The target was a DUF3634 family protein from Luteolibacter. Its site ran from a hydrophobic N-terminal helix, across a strand surface bearing two histidines, to a positively charged loop and helix.

Target sequence: MLWFLKLTSALVLVIREGRLEVAKGNLPAHSRRAVEELLAGASVRDATLHTDGSGRIHFSRQVPRDLHQRLRNVLAST

Starting minibinder, 72 residues: SPEYYARRLERVKDYLERYGSSEIARQAIEFIEYVLETAGINLEEDPGASRPAEAYLRTMLEVVLRALAEHA

A model of the two together, with the target as the first chain:
């Protein structure tokens, strides 16, 4: 999976065992902290997020829907 | 329609599950599952996003087919 995501995306975020990894792209420290706080608050352990070619963000099923707009807002401010 | 490209991705995944034995094939199967999942979630969230979902699925299908052709 990750090989194809890195090939197709400008930003790839992976959460493994509650830890955020920036697998592709760049995420400023303040944005990384905000993402980590949102995901930890919802007890998200494993998830994937990526941007498509149009800039739309795609969330795996493990990311609760009530976090989607908060995450979009954090990522748009970077 | 996004359903057309979703069905094509599903057929590629089914083929790879039956006949694929490489690490690229395994990564492609997982990628297709992820792509179909995330497209579905986006359409549930925004039912009016049919054209963006179709473009996303078409592009992802093209990438998978190109990568499989290069590593066959």
């Amino acid at each position: 999976m990750l090989w194809f995501l890195k090939l197709t995306s400008a930003l790839v975020l992976v959460i493994r065992e509650g830890r955020l990894e920036v697998a592709k792209g760049n995420l400023p420290a303040h944005s990384r902290r905000a993402v980590e706080e949102l995901l930890a608050g919802a007890s998200v352990r494993d998830a994937t997020l990526h941007t498509d070619g149009s800039g739309r963000i795609h969330f795996s099923r493990q990311v609760p829907r009530d976090l989607h707009q908060r995450l979009r807002n954090v990522l748009a401010s970077t | 329609s996004p359903e057309y490209y979703a069905r094509r991705l599903e057929r590629v995944k089914d083929y790879l599950e039956r006949y694929g034995s490489s690490e690229i094939a395994r990564q492609a199967i997982e990628f297709i599952e992820y792509v179909l999942e995330t497209a579905g979630i986006n359409l549930e969230e925004d039912p009016g996003a049919s054209r963006p979902a179709e473009a996303y699925l078409r592009t992802m299908l093209e990438v998978v087919l190109r990568a499989l052709a290069e590593h066959a």

The binder's second helix spanned the site, from target Trp3 and Phe4 to target Arg61, Arg65 and Arg72, while its third helix lay against the N-terminal helix and strands. Binding was never measured, and all structures and outcomes here came from structure prediction. Each variant made one or two swaps in the template, the best binder design so far.

## Variant 1: Positions 41 and 45

Ile41 to Thr with Glu45 to Lys came out far behind in the prediction, with no reliable placement on the target. Ile41 had rested against target Arg61, while Glu45 had hydrogen-bonded to target His68 and formed a salt bridge with target Arg72. Lysine plausibly turned attraction into repulsion, though the swaps were not separated.

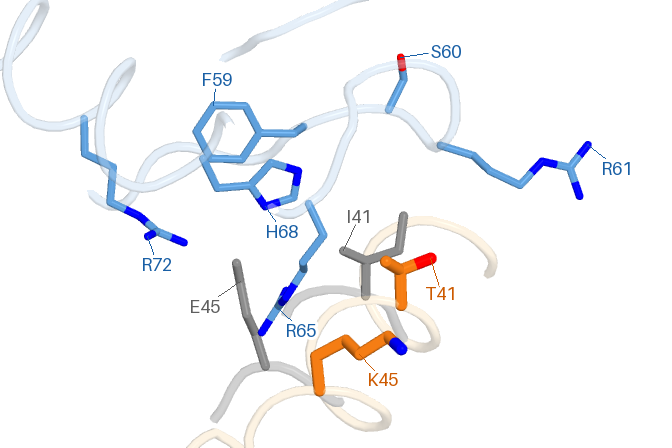
Glu45 to Lys and Ile41 to Thr, with old side chains gray, new ones orange, and target residues, including Arg61, His68 and Arg72, blue. In every panel, a dashed line is a polar contact in that particular model; the text follows the consensus of the predictions, so the two can differ.

## Variant 2: Position 27

Gln27 to Gly fell behind the template. Glycine kept a backbone hydrogen bond to target Met1 but lost the side-chain hydrogen bonds and the packing against target Phe4. The missing packing, or glycine's tendency to loosen helices, may have been the cost.

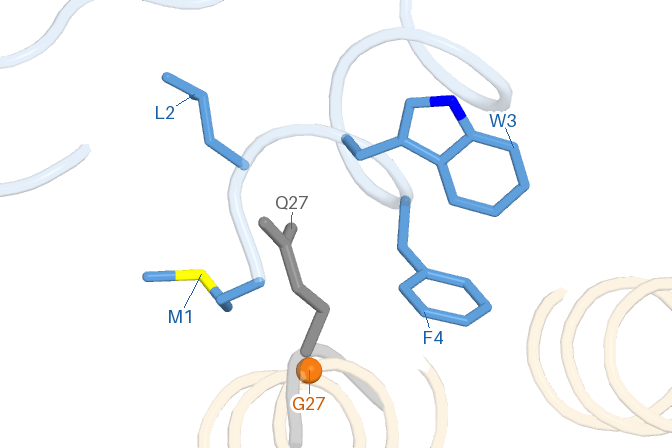
Gln27 to Gly beside target Met1, Trp3 and Phe4.

## Variant 3: Positions 24 and 49

The prediction put Ile24 to Pro with Ala49 to Gly far behind. Ile24 had leaned on target Trp3, whereas proline only grazed neighbouring Phe4, and the loop glycine lost a faint contact with target Arg56. Proline lacks an amide hydrogen and may also have disturbed the second helix.

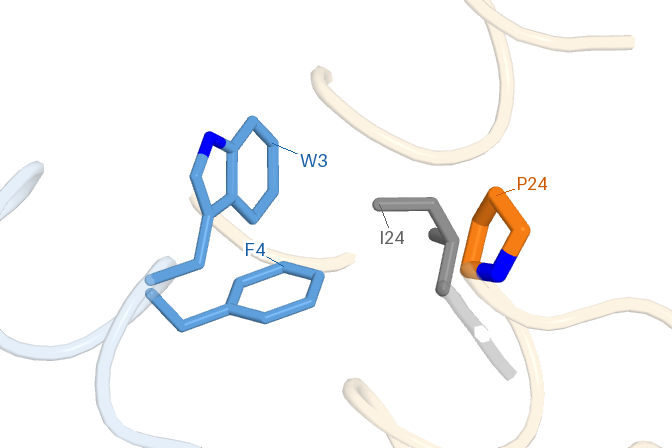
Ile24 to Pro beside target Trp3 and Phe4.

## Variant 4: Position 45

Glu45 to Asp came out behind. Aspartate kept the same interactions with target His68 and Arg72, so the contacts did not explain the decline. Perhaps the shorter side chain reached them with poorer geometry.

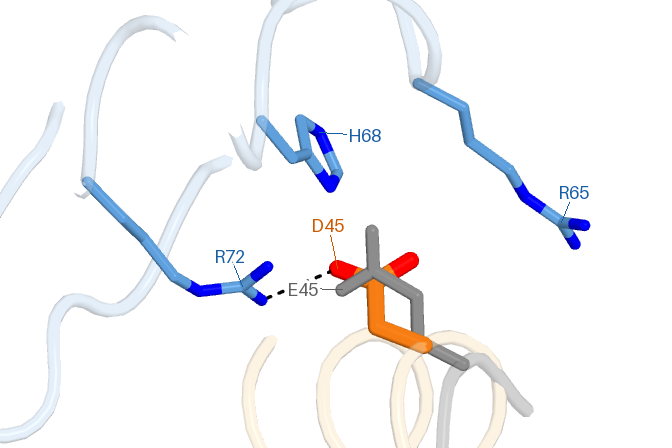
Glu45 to Asp with target Arg65, His68 and Arg72.

## Variant 5: Positions 41 and 67

Together, Ile41 to Met and Ala67 to Val trailed the template. Methionine added contact with target Ser60, and valine stayed against target Trp3 and Phe4. However, binder Gln27, Tyr34 and Glu37 each lost a hydrogen bond, suggesting that the new side chains shifted the fit.

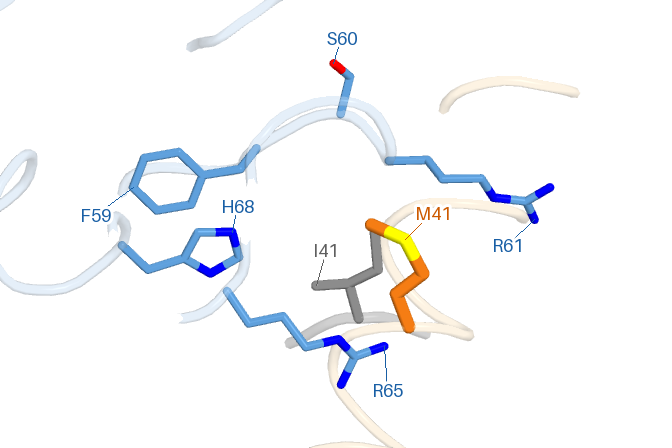
Ile41 to Met near target Ser60 and Arg61.

## Variant 6: Positions 10 and 50

Glu10 to Arg with Ser50 to Arg came out ahead in the prediction, and both swaps entered the template. Neither position, in the first and third helices respectively, steadily touched the target before or after. Binder Ile24 gained contact with target Phe4 and binder Tyr56 lost its hydrogen bond to target His50, leaving no clear explanation.

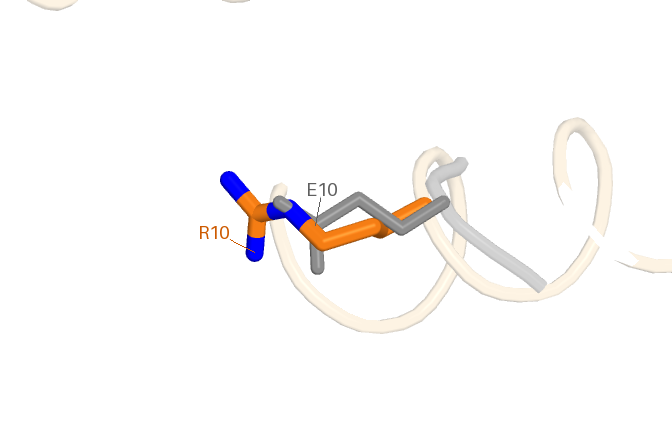
Glu10 to Arg, with no target residue near enough to draw.

## Variant 7: Positions 24 and 45

Ile24 to Met with Glu45 to Lys finished far behind the new template and could not be placed reliably. The pair altered both ends of the interface, the packing against target Trp3 and Phe4 and the salt bridge to target Arg72. Lysine at 45 was again a suspect.

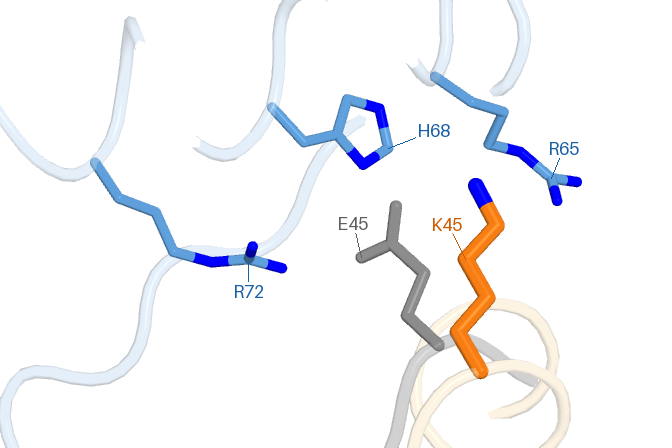
Glu45 to Lys, laid onto the earlier design's pose, with target Arg65, His68 and Arg72.

## Variant 8: Positions 44 and 56

Glu44 to Arg with Tyr56 to Glu came out behind. A salt bridge to target Arg65 became a meeting of like charges. Tyr56 had covered target His50, Asp52 and His58, whereas glutamate left both histidines and sat against the acidic Asp52, hydrogen-bonding to the target's Gly53 backbone. Either swap could have hurt.

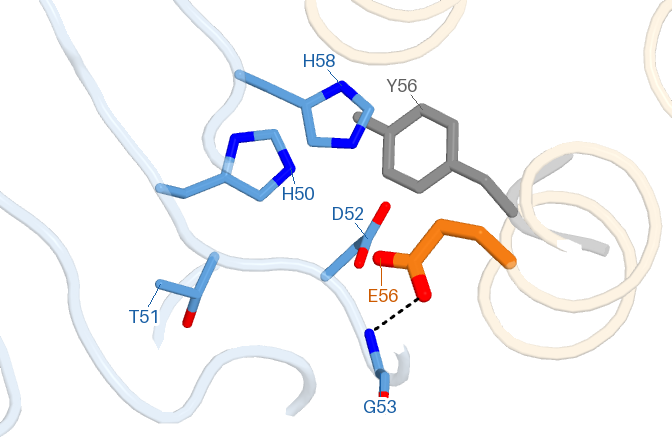
Tyr56 to Glu with target His50, Asp52, Gly53 and His58.

## Variant 9: Positions 37 and 44

Combining Glu37 to Asp with Glu44 to Arg left the design far behind. Aspartate retained the salt bridge to target Arg61 but no longer lay against it or bonded to its backbone, and Arg44 again faced target Arg65. Lost reach may have compounded repulsion.

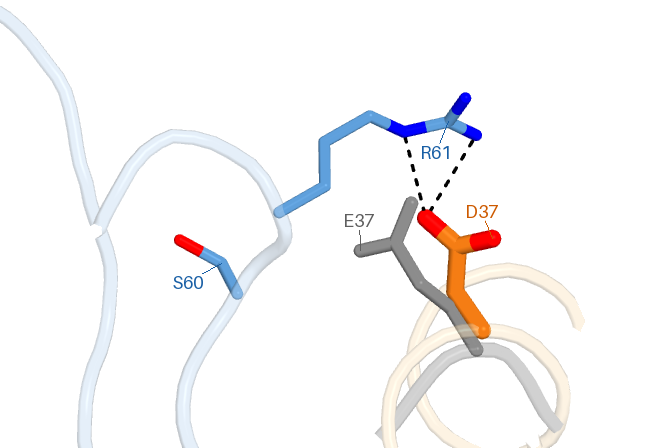
Glu37 to Asp beside target Ser60 and Arg61.

## Variant 10: Positions 27 and 31

Gln27 to Asn with Phe31 to Trp came out about level and was not kept. Asparagine made fewer hydrogen bonds but still touched target Phe4, while tryptophan met the same target residues as phenylalanine: Met1, Phe4 and Leu5. The hydrophobic patch apparently remained adequately covered.

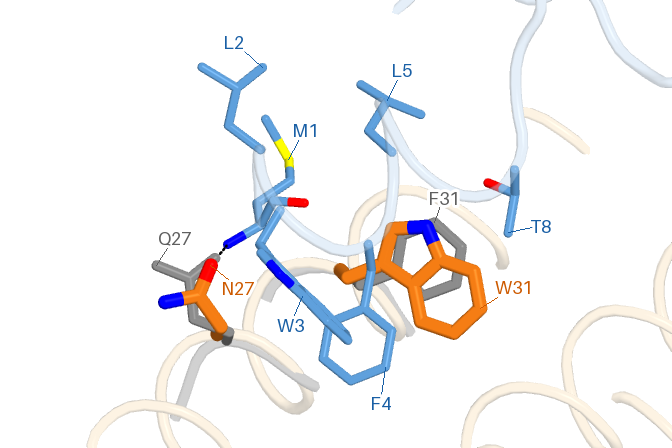
Gln27 to Asn and Phe31 to Trp with target Met1, Phe4 and Leu5.

## Variant 11: Position 44

Glu44 to Ile fell far behind in the prediction. The salt bridge to target Arg65 gave way to a glancing contact, and binder Ile41 also lost touch with that arginine. This single swap suggested that the negative charge itself mattered.

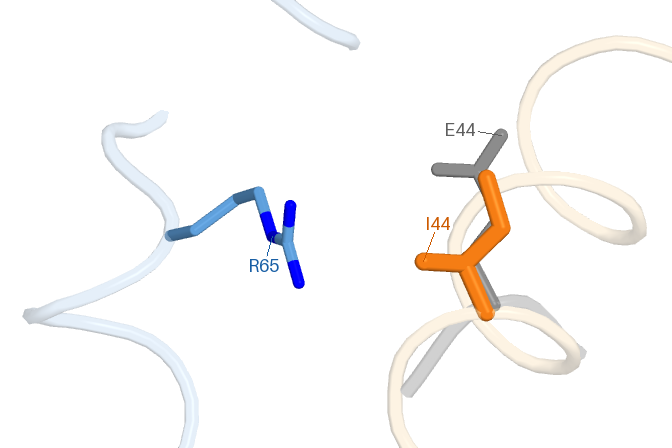
Glu44 to Ile beside target Arg65.

## Variant 12: Position 45

Repeated on the updated template, Glu45 to Asp came out behind again. Its contacts with target His68 and Arg72 survived, but binder Ile41 parted from target Arg65 and binder Gln27 lost a hydrogen bond. The binder may have shifted to accommodate the shorter acid.

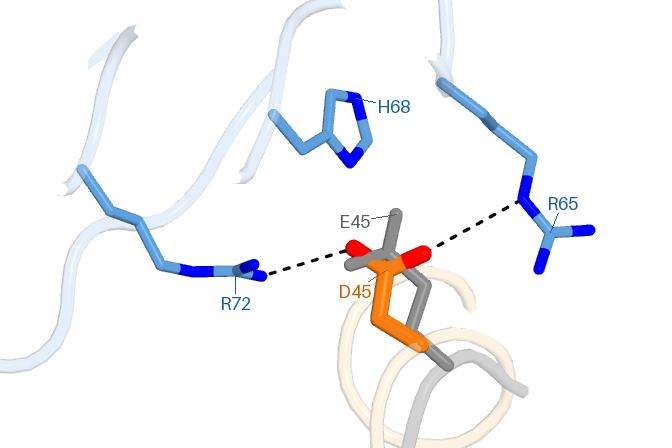
Glu45 to Asp near target Arg65, His68 and Arg72.

## Variant 13: Positions 24 and 49

Ile24 to Met with Ala49 to Val landed far behind. Methionine kept contact with target Phe4 but lost Trp3, while valine settled against target Arg56. Losing Trp3 from position 24 echoed the proline variant, although both variants also replaced Ala49.

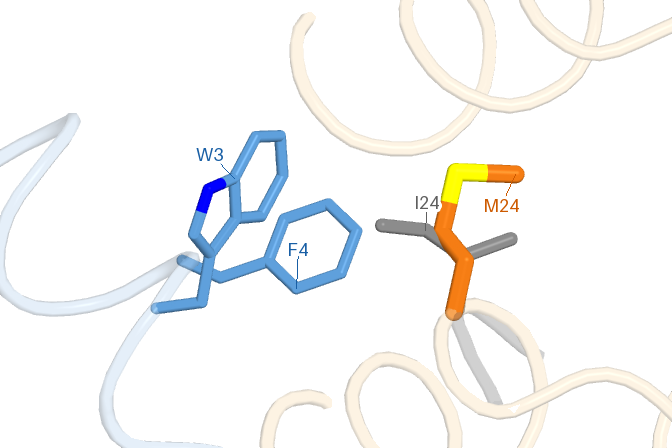
Ile24 to Met beside target Trp3 and Phe4.

## Variant 14: Position 46

Asp46 to Trp left the prediction about level, so the template stood. This loop position, previously without a steady partner, now lay against target Arg56. The added contact may have been too peripheral to count, or offset by hydrogen bonds lost elsewhere.

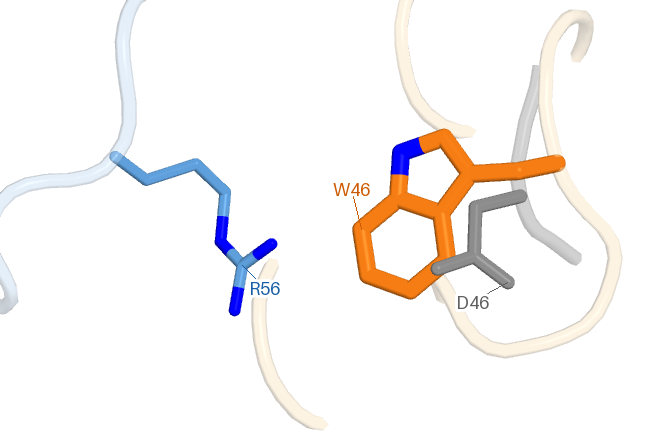
Asp46 to Trp beside target Arg56.

## Variant 15: Position 27

Gln27 to Met roughly tied with the template and was not adopted. Methionine gave up the hydrogen bonds to the target's N-terminal backbone but rested against target Trp3 and Phe4. Set beside glycine, this suggested that packing could stand in for those bonds.

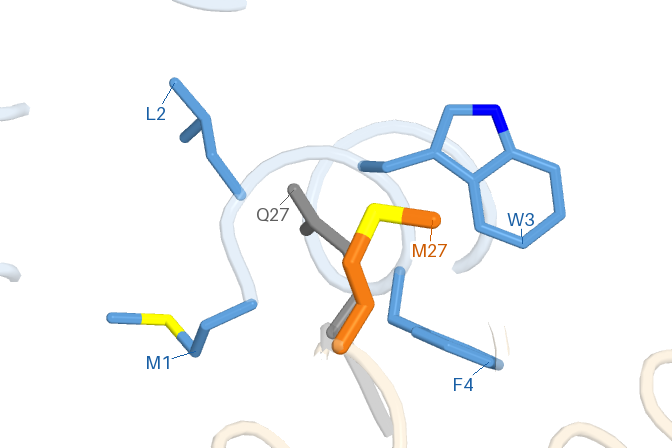
Gln27 to Met with target Met1, Trp3 and Phe4.

## Variant 16: Position 45

Glu45 to Lys, on its own, came out far behind, with no dependable bound arrangement. This swap alone was therefore enough to reproduce the collapse of variants 1 and 7. The likely cause was a positive charge where glutamate had engaged target His68 and Arg72.

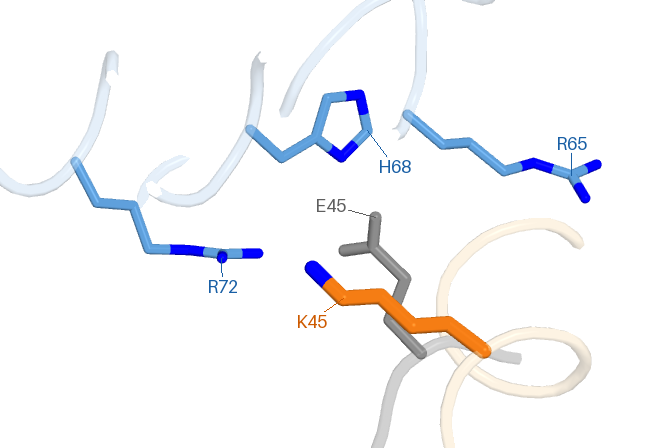
Glu45 to Lys with target Arg65, His68 and Arg72.

## Variant 17: Position 34

Tyr34 to Leu moved ahead in the prediction and joined the template. Leucine kept tyrosine's packing against target Met1, Leu5, Thr48, His50 and Ser60. It could not hydrogen-bond to His50, but binder Tyr56 regained that role. A compact aliphatic side chain seemed to suit this junction of helix and strands better than a phenol ring.

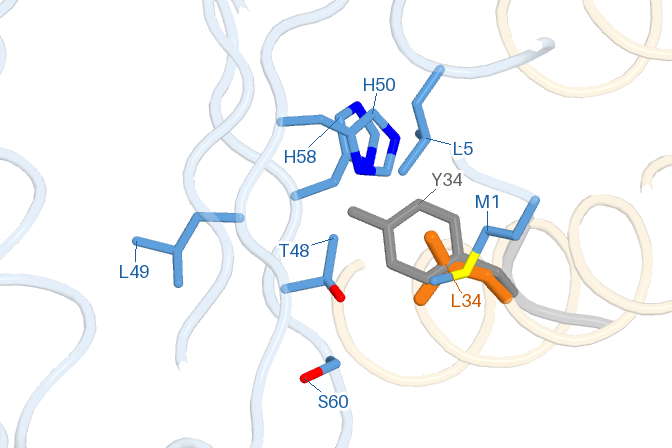
Tyr34 to Leu among target Met1, Leu5, Thr48, His50 and Ser60.

## Variant 18: Position 34

Leu34 to Ala dropped far behind, and the binder's placement became uncertain. A methyl group was probably too small to fill the space that leucine had occupied between target Leu5, Thr48 and His50.

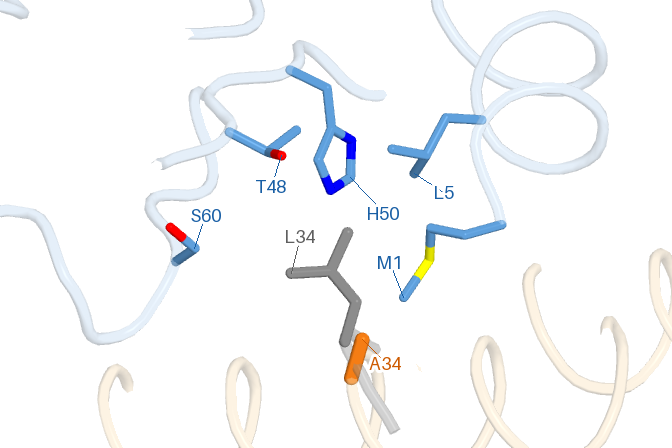
Leu34 to Ala among target Met1, Leu5, Thr48, His50 and Ser60.

## Variant 19: Positions 27 and 42

Gln27 to Glu with Asn42 to Gly came out ahead, and both swaps were kept. Glutamate preserved the packing against target Trp3 and Phe4 and most of the hydrogen bonds, and its charge may have suited the exposed amides beginning that helix. Glycine lost asparagine's hydrogen bond to target His58, while binder Val63 gained contact with target Phe4. Neither swap could be credited alone.

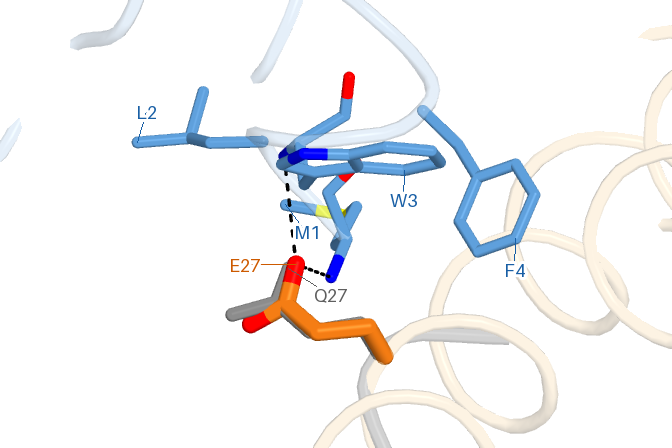
Gln27 to Glu beside target Met1, Leu2, Trp3 and Phe4.

## The resulting design

Variant 19 was the best overall, far ahead of the start and with a confidently predicted interface. It carried Glu10 to Arg, Gln27 to Glu, Tyr34 to Leu, Asn42 to Gly and Ser50 to Arg.

Final sequence: SPEYYARRLRRVKDYLERYGSSEIAREAIEFIELVLETAGIGLEEDPGARRPAEAYLRTMLEVVLRALAEHA

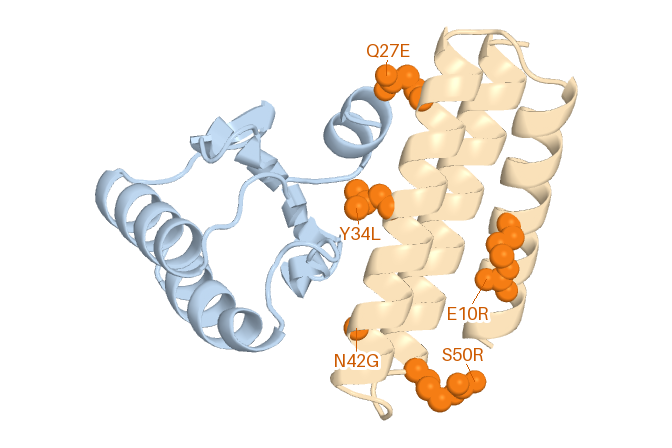
The final complex, with the target pale blue, the binder pale orange, and side chains that differ from the start as orange spheres.

## What the predictions favored

At the target's basic end, the predictions favored glutamates at binder positions 44 and 45, facing target Arg65, His68 and Arg72. Glutamate at 37 and isoleucine at 41, both against target Arg61, also appeared useful, though they were changed only in paired swaps.

In the middle, binder position 34 did best with a medium-sized hydrophobic side chain, leucine, while binder Tyr56 covered the strand histidines. At the target's N-terminal helix, the favored design covered Trp3 and Phe4 with binder Ile24, an aromatic residue at 31 and the nonpolar face of the third helix. Position 27 accepted varied side chains that still reached target Phe4.

The single swaps to avoid were those that reversed the charge or shortened the acid at 45, removed the charge at 44, or cut back to alanine at 34 or glycine at 27. Paired swaps also cautioned, less directly, against arginine at 44, glutamate at 56, and proline or methionine at 24.